Side-chain changes in a minibinder against a Mucilaginibacter dehydrogenase

The target was a dehydrogenase from Mucilaginibacter.

Target sequence: MKTLKTIILGLVILMSFGAANAKSINPPKEKISVNYAVTTYLNAIAHGKNSGLSEVMDSNVKFTMVRGKSMLTYNKDQVLEIFKGSENIEQDCETTVSTSESAPDLTVAKVEMKYKEFTRINYLTLANTVDGWKITSIYSVFK

Starting minibinder sequence: MDEKRKKLRELYDRFQYAFAKISDISELIELYDELIEIAKEMQDPPLVNALKFAKKMLKKAAKEE

Predicted starting complex, target first:
Amino acid sequence: MKTLKTIILGLVILMSFGAANAKSINPPKEKISVNYAVTTYLNAIAHGKNSGLSEVMDSNVKFTMVRGKSMLTYNKDQVLEIFKGSENIEQDCETTVSTSESAPDLTVAKVEMKYKEFTRINYLTLANTVDGWKITSIYSVFK
Amino acid sequence: MDEKRKKLRELYDRFQYAFAKISDISELIELYDELIEIAKEMQDPPLVNALKFAKKMLKKAAKEE
């Protein structure tokens, strides 16, 4: 019966919401958000501000730069050392950020760096871990 | 000081442009050598070491192709 099934389903949902709202919740320690992780990366690559960069990258992060038919790949320690080489060096570009969710615990972000004569596009893959959102992959292309 | 930092910015802009245009590896290495010389003139050993590391990684990647 259509009406009976609808009532039962609605009642179960209401009881679940009521139970979820029954307790006062102390705010947990803040986990890394997608926005924080992406902004931290942007600050490093566009502004040479590397604070927090190690924290937002997964230990197994893979950074890939495409150059013609070649791909240059770096692990986390190599990326961190390379970024020290551009510390405090501002990039003369306009930046844009967009994000999309591919799944509940997977997000793809695009960080575009538009220079006068070319654009660097960074595709970030982020995963939601026990410590919050972490960058698991960075793929940079130039056009 | 301001002059050297502006030079670093110019060299990094040239490096990114050269990288984007798929310039010869030798041009990219020359740009790293110019960056390293500026960092030495700034008396910044951590920056010198980071730039030398980046140059070494670029050379390694180029040879593996």

All structures and binding outcomes described here were predicted computationally, and none was measured in an experiment.

The first trial made the change L51E in the starting design, which was the initial template (the best design so far), and was expected to reduce affinity. L51, in binder helix 3, had rested against target G85, whereas the variant could not be placed reliably on the target. Glycine offers no side chain to pair with a charge, so this spot probably suited a nonpolar residue better.

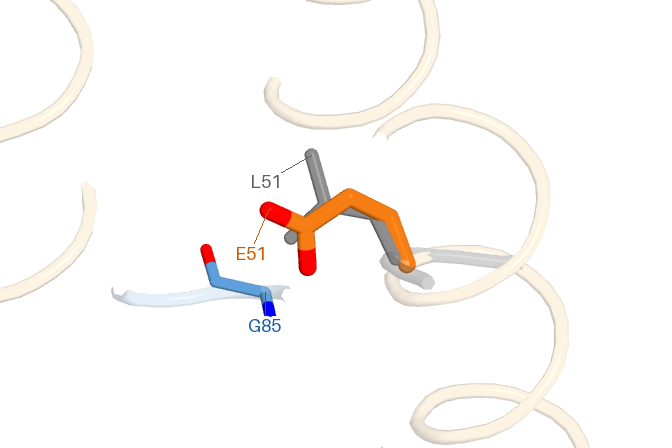
L51E beside target G85, with the old side chain in gray, the new one in orange and the target in blue. Here and below, any dashes link polar atoms that lie close in one sampled model; the text goes by what most predictions agree on, which may be fewer bonds.

With F19H, in helix 1, the modelled interface deteriorated sharply. Binder F19 had lain against target M65, R67 and F142, and no dependable binding mode emerged with histidine. The smaller, more polar ring was presumably a poor match for this largely hydrophobic patch.

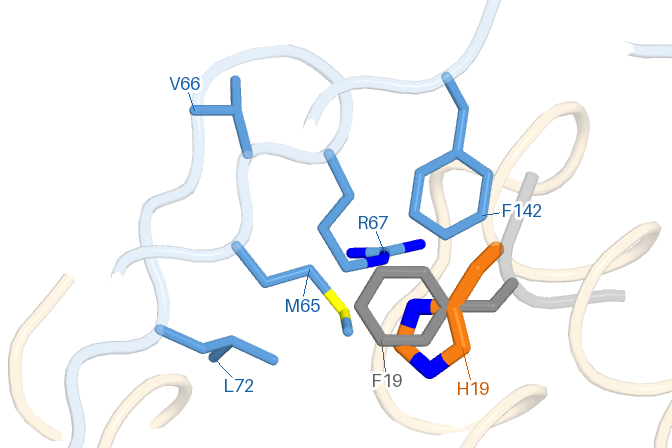
F19H with target M65, V66, R67, L72 and F142.

R9Q, also in helix 1, left predicted affinity about the same and was not adopted. Binder R9 had formed a salt bridge with target D92, and had both touched E90 and hydrogen-bonded to its backbone. Glutamine only grazed target I89, E90 and D92, suggesting that the arginine's interactions contributed little net benefit in this template.

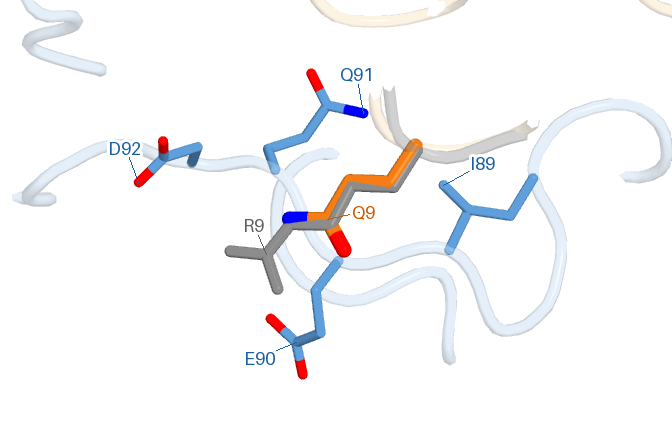
R9Q with target I89, E90, Q91 and D92.

The helix 1 change Y17K was expected to reduce affinity greatly. Binder Y17 had covered target E117 and F118 and made a hydrogen bond to E117. Although lysine could in principle pair with that glutamate, the variant's placement was uncertain, which pointed to the broad aromatic surface as the more useful feature.

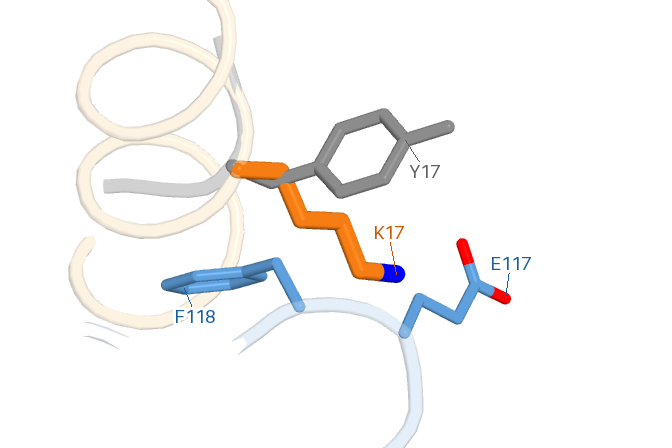
Y17K, overlaid on the template's pose, with target E117 and F118.

D13E improved the modelled interface, and this variant became the template. In helix 1, binder D13 had sat near the like charge of target D92. Glutamate remained near that charge but also reached target Y115 and F118, so the benefit probably came from the packing allowed by an extra methylene group. Binder Q16 gained contact with target F142, and binder F19 with target L72. Meanwhile, binder Y17 lost its hydrogen bond to target E117, and binder A20 and E65 stopped packing against target F118 and S70, respectively.

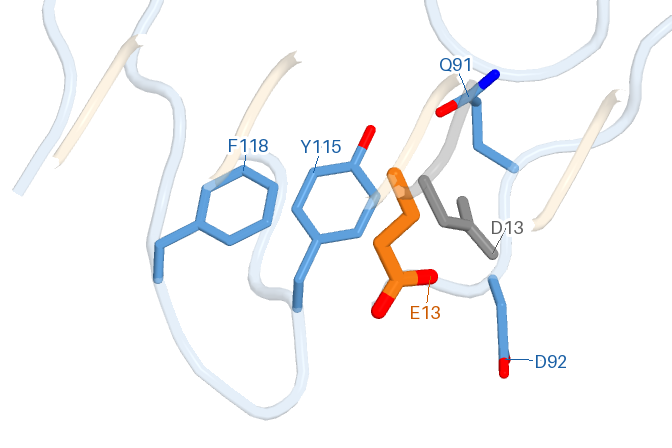
D13E with target Q91, D92, Y115 and F118.

When A54F was introduced into helix 3, the modelled interface deteriorated. Binder A54 had scarcely reached target I82, while phenylalanine met M65, Y74 and I82. Other contacts shifted too: binder P46 and M57 picked up target K84 and L72, respectively, and binder I22 traded its packing against target R67 and G68 for a backbone hydrogen bond to R67. These contacts did not clearly explain the result, though the bulky ring may have disturbed the overall fit.

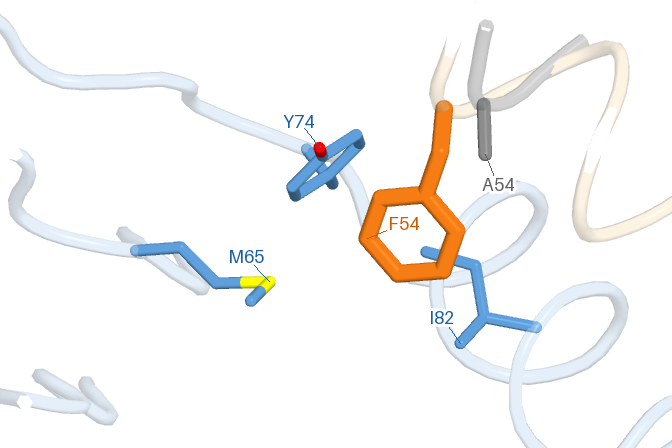
A54F with target M65, Y74 and I82, the template binder overlaid on the variant's pose.

Q16F, in helix 1, was expected to enhance affinity greatly and joined D13E in the template. Binder Q16 had hydrogen-bonded to target Q91, Y115 and R120 while touching F118 and F142. Phenylalanine gave up those bonds and settled against F118, R120 and F142. A ring plausibly suited these aromatic and arginine neighbours, and it costs less to remove from water than an amide. Relative to the previous template, binder R5 also gained a hydrogen bond to the backbone of target E87, and binder R9 gained packing and a salt bridge with target D92, while binder E13 lost touch with target F118.

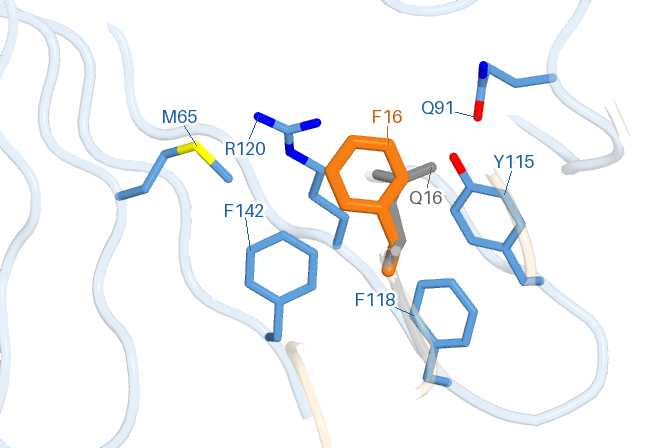
Q16F with target M65, Q91, Y115, F118, R120 and F142.

The next trial, S23D in the loop after helix 1, caused a large deterioration of the modelled interface. Binder S23 had made a backbone hydrogen bond to target R67, and the aspartate variant had no well-defined position on the target. A nearby arginine was evidently not enough to favor an acid, perhaps because the loop's shape depended on a small, neutral residue.

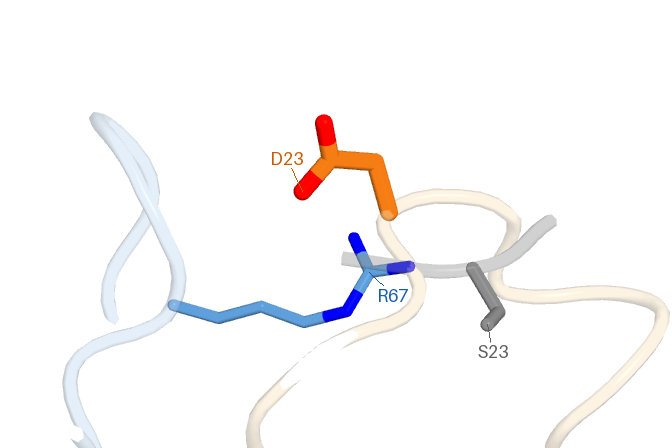
S23D, overlaid on the template's pose, with target R67.

M57R, in helix 3, was expected to reduce affinity substantially. Binder M57 had leaned on target Y74 and Q78. Arginine kept the Y74 contact and hydrogen-bonded to the backbone of target T73, but lost Q78. Farther away, binder R5 lost its bond to target E87, and binder R9 its interactions with target D92. The new hydrogen bond apparently could not offset these losses and the cost of placing a charge at a packing site.

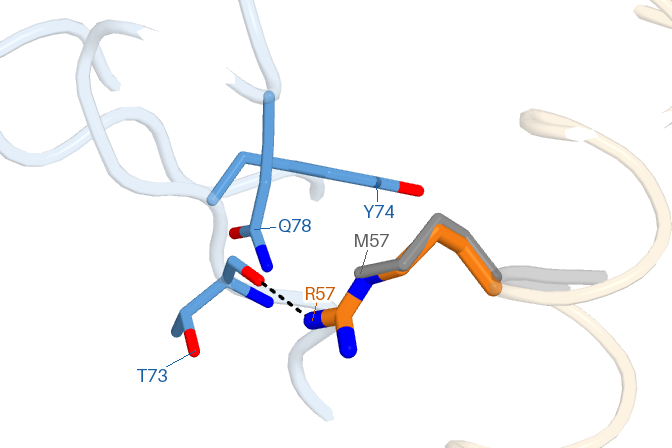
M57R with target T73, Y74 and Q78.

After P46A, in helix 3, the modelled interface was essentially unchanged, and the template was retained. Neither proline nor alanine kept a consistent contact with the target, which probably explained the tolerance.

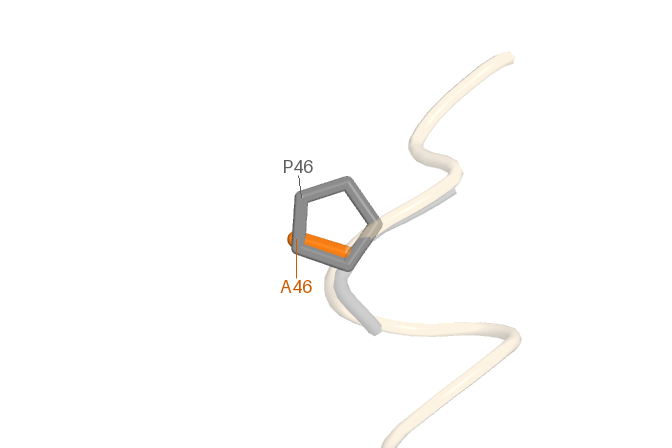
P46A, with no target residue near enough to be drawn.

A large reduction in affinity was expected from L8H, in helix 1. Binder L8 had made a hydrophobic contact with target I89, and the histidine variant yielded no trustworthy arrangement of the two proteins. A flat, polar ring was likely a poor substitute for leucine against this aliphatic side chain.

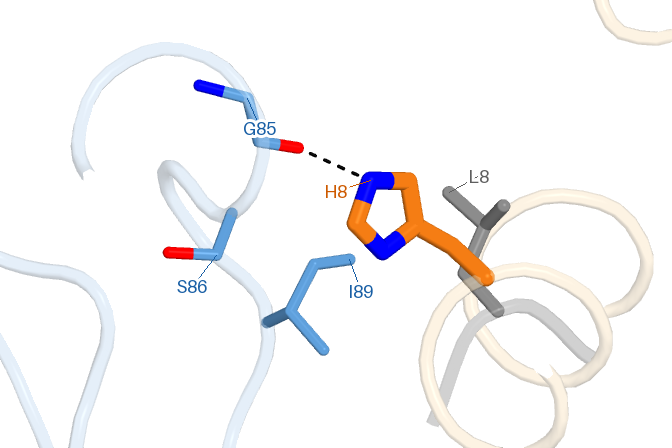
L8H with target G85, S86 and I89.

The modelled interface deteriorated severely with L28D, in helix 2. Binder L28 had only brushed target R67, yet the variant could not be positioned with confidence. So slight a contact did not explain the effect; leucine may instead have supported the binder's own fold.

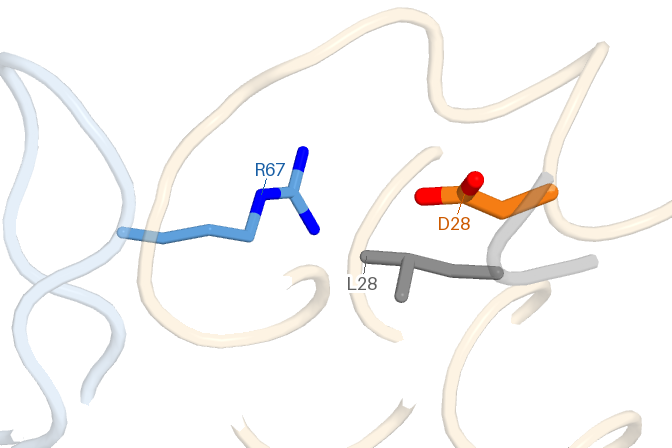
L28D with target R67.

F53M, in helix 3, was expected to reduce affinity. Binder F53 had spanned target Q78, E81 and I82, of which methionine retained only E81. Binder M57 gained contacts with target E81 and I82, and binder A61 with target Y74, but binder R9 lost its packing and salt bridge with target D92. The rigid ring seemed to cover this target helix better than a flexible chain did.

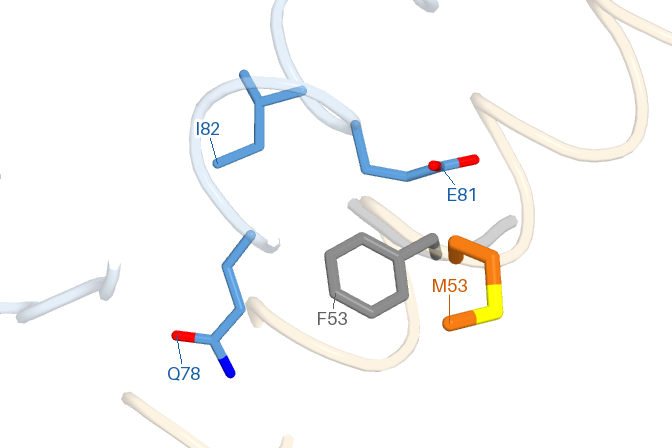
F53M with target Q78, E81 and I82.

The change L28E was expected to reduce affinity steeply. As with aspartate, replacing the helix 2 leucine that skimmed target R67 left no reliable model of the complex. The similar result with acids of different lengths suggested that the problem was negative charge or lost hydrophobic bulk, rather than reach.

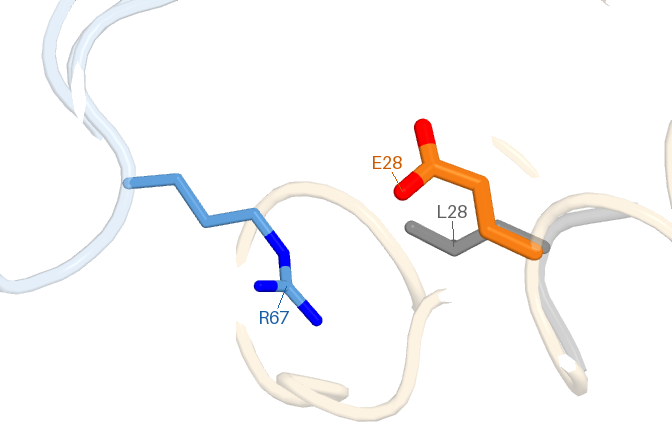
L28E, overlaid on the template's pose, with target R67.

With R9E, in helix 1, the modelled interface deteriorated. Binder R9 had touched target E90 and D92 and formed a salt bridge with the latter, whereas glutamate lay against I89 and E90 without that bridge. Because neutral glutamine had been tolerated, albeit in an earlier template, repulsion from this acidic stretch was a likelier cause than loss of the bridge alone.

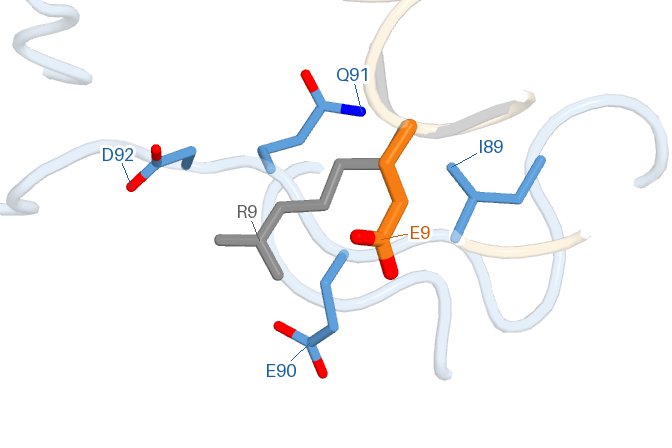
R9E with target I89, E90, Q91 and D92.

E65N, at the binder's C terminus, made no appreciable difference to predicted affinity and was not carried forward. A hydrogen bond to target S70 gave way to simple packing, and binder R5 lost its bond to the backbone of target E87. Neither bond appeared to be essential.

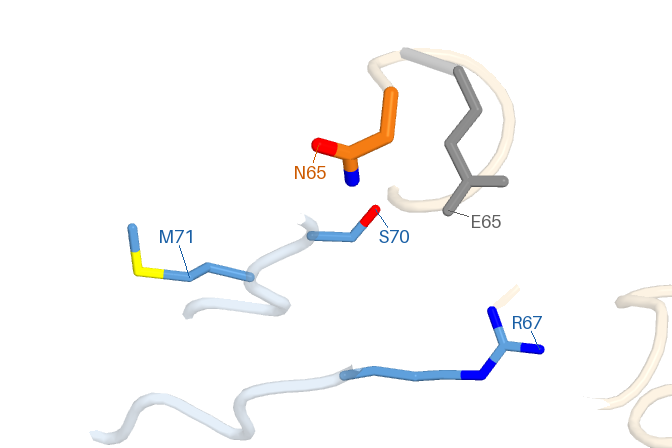
E65N with target R67, S70 and M71.

The best design overall carried D13E and Q16F. Its interface was modelled with confidence, and the two changes together were expected to enhance affinity greatly over the starting design.

Final minibinder sequence: MDEKRKKLRELYERFFYAFAKISDISELIELYDELIEIAKEMQDPPLVNALKFAKKMLKKAAKEE

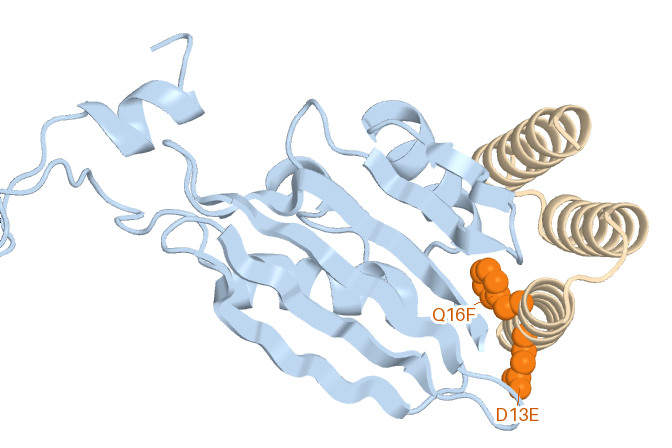
The final complex, with the target in pale blue, the binder in pale orange and the side chains from D13E and Q16F as orange spheres.

Taken together, the predictions favored an aromatic face on binder helix 1, with F16 against target F118, R120 and F142, Y17 against target E117 and F118, and F19 against target M65, R67, L72 and F142. Alongside these, they preferred the longer glutamate to aspartate at binder position 13, reaching target Y115, and leucine at position 8, facing target I89. On helix 3, they favored nonpolar side chains: L51 at target G85, F53 across target Q78, E81 and I82, M57 at target Y74 and Q78, and a small residue at position 54.

Binder positions 46 and 65 tolerated the changes tried, and position 9 accepted arginine or glutamine. The predictions argued against acids at binder positions 9, 23, 28 and 51, positive charges at 17 and 57, histidine at 8 and 19, methionine at 53 and a bulky ring at 54. In general, they favored well-fitted nonpolar packing over charges added near an oppositely charged target residue.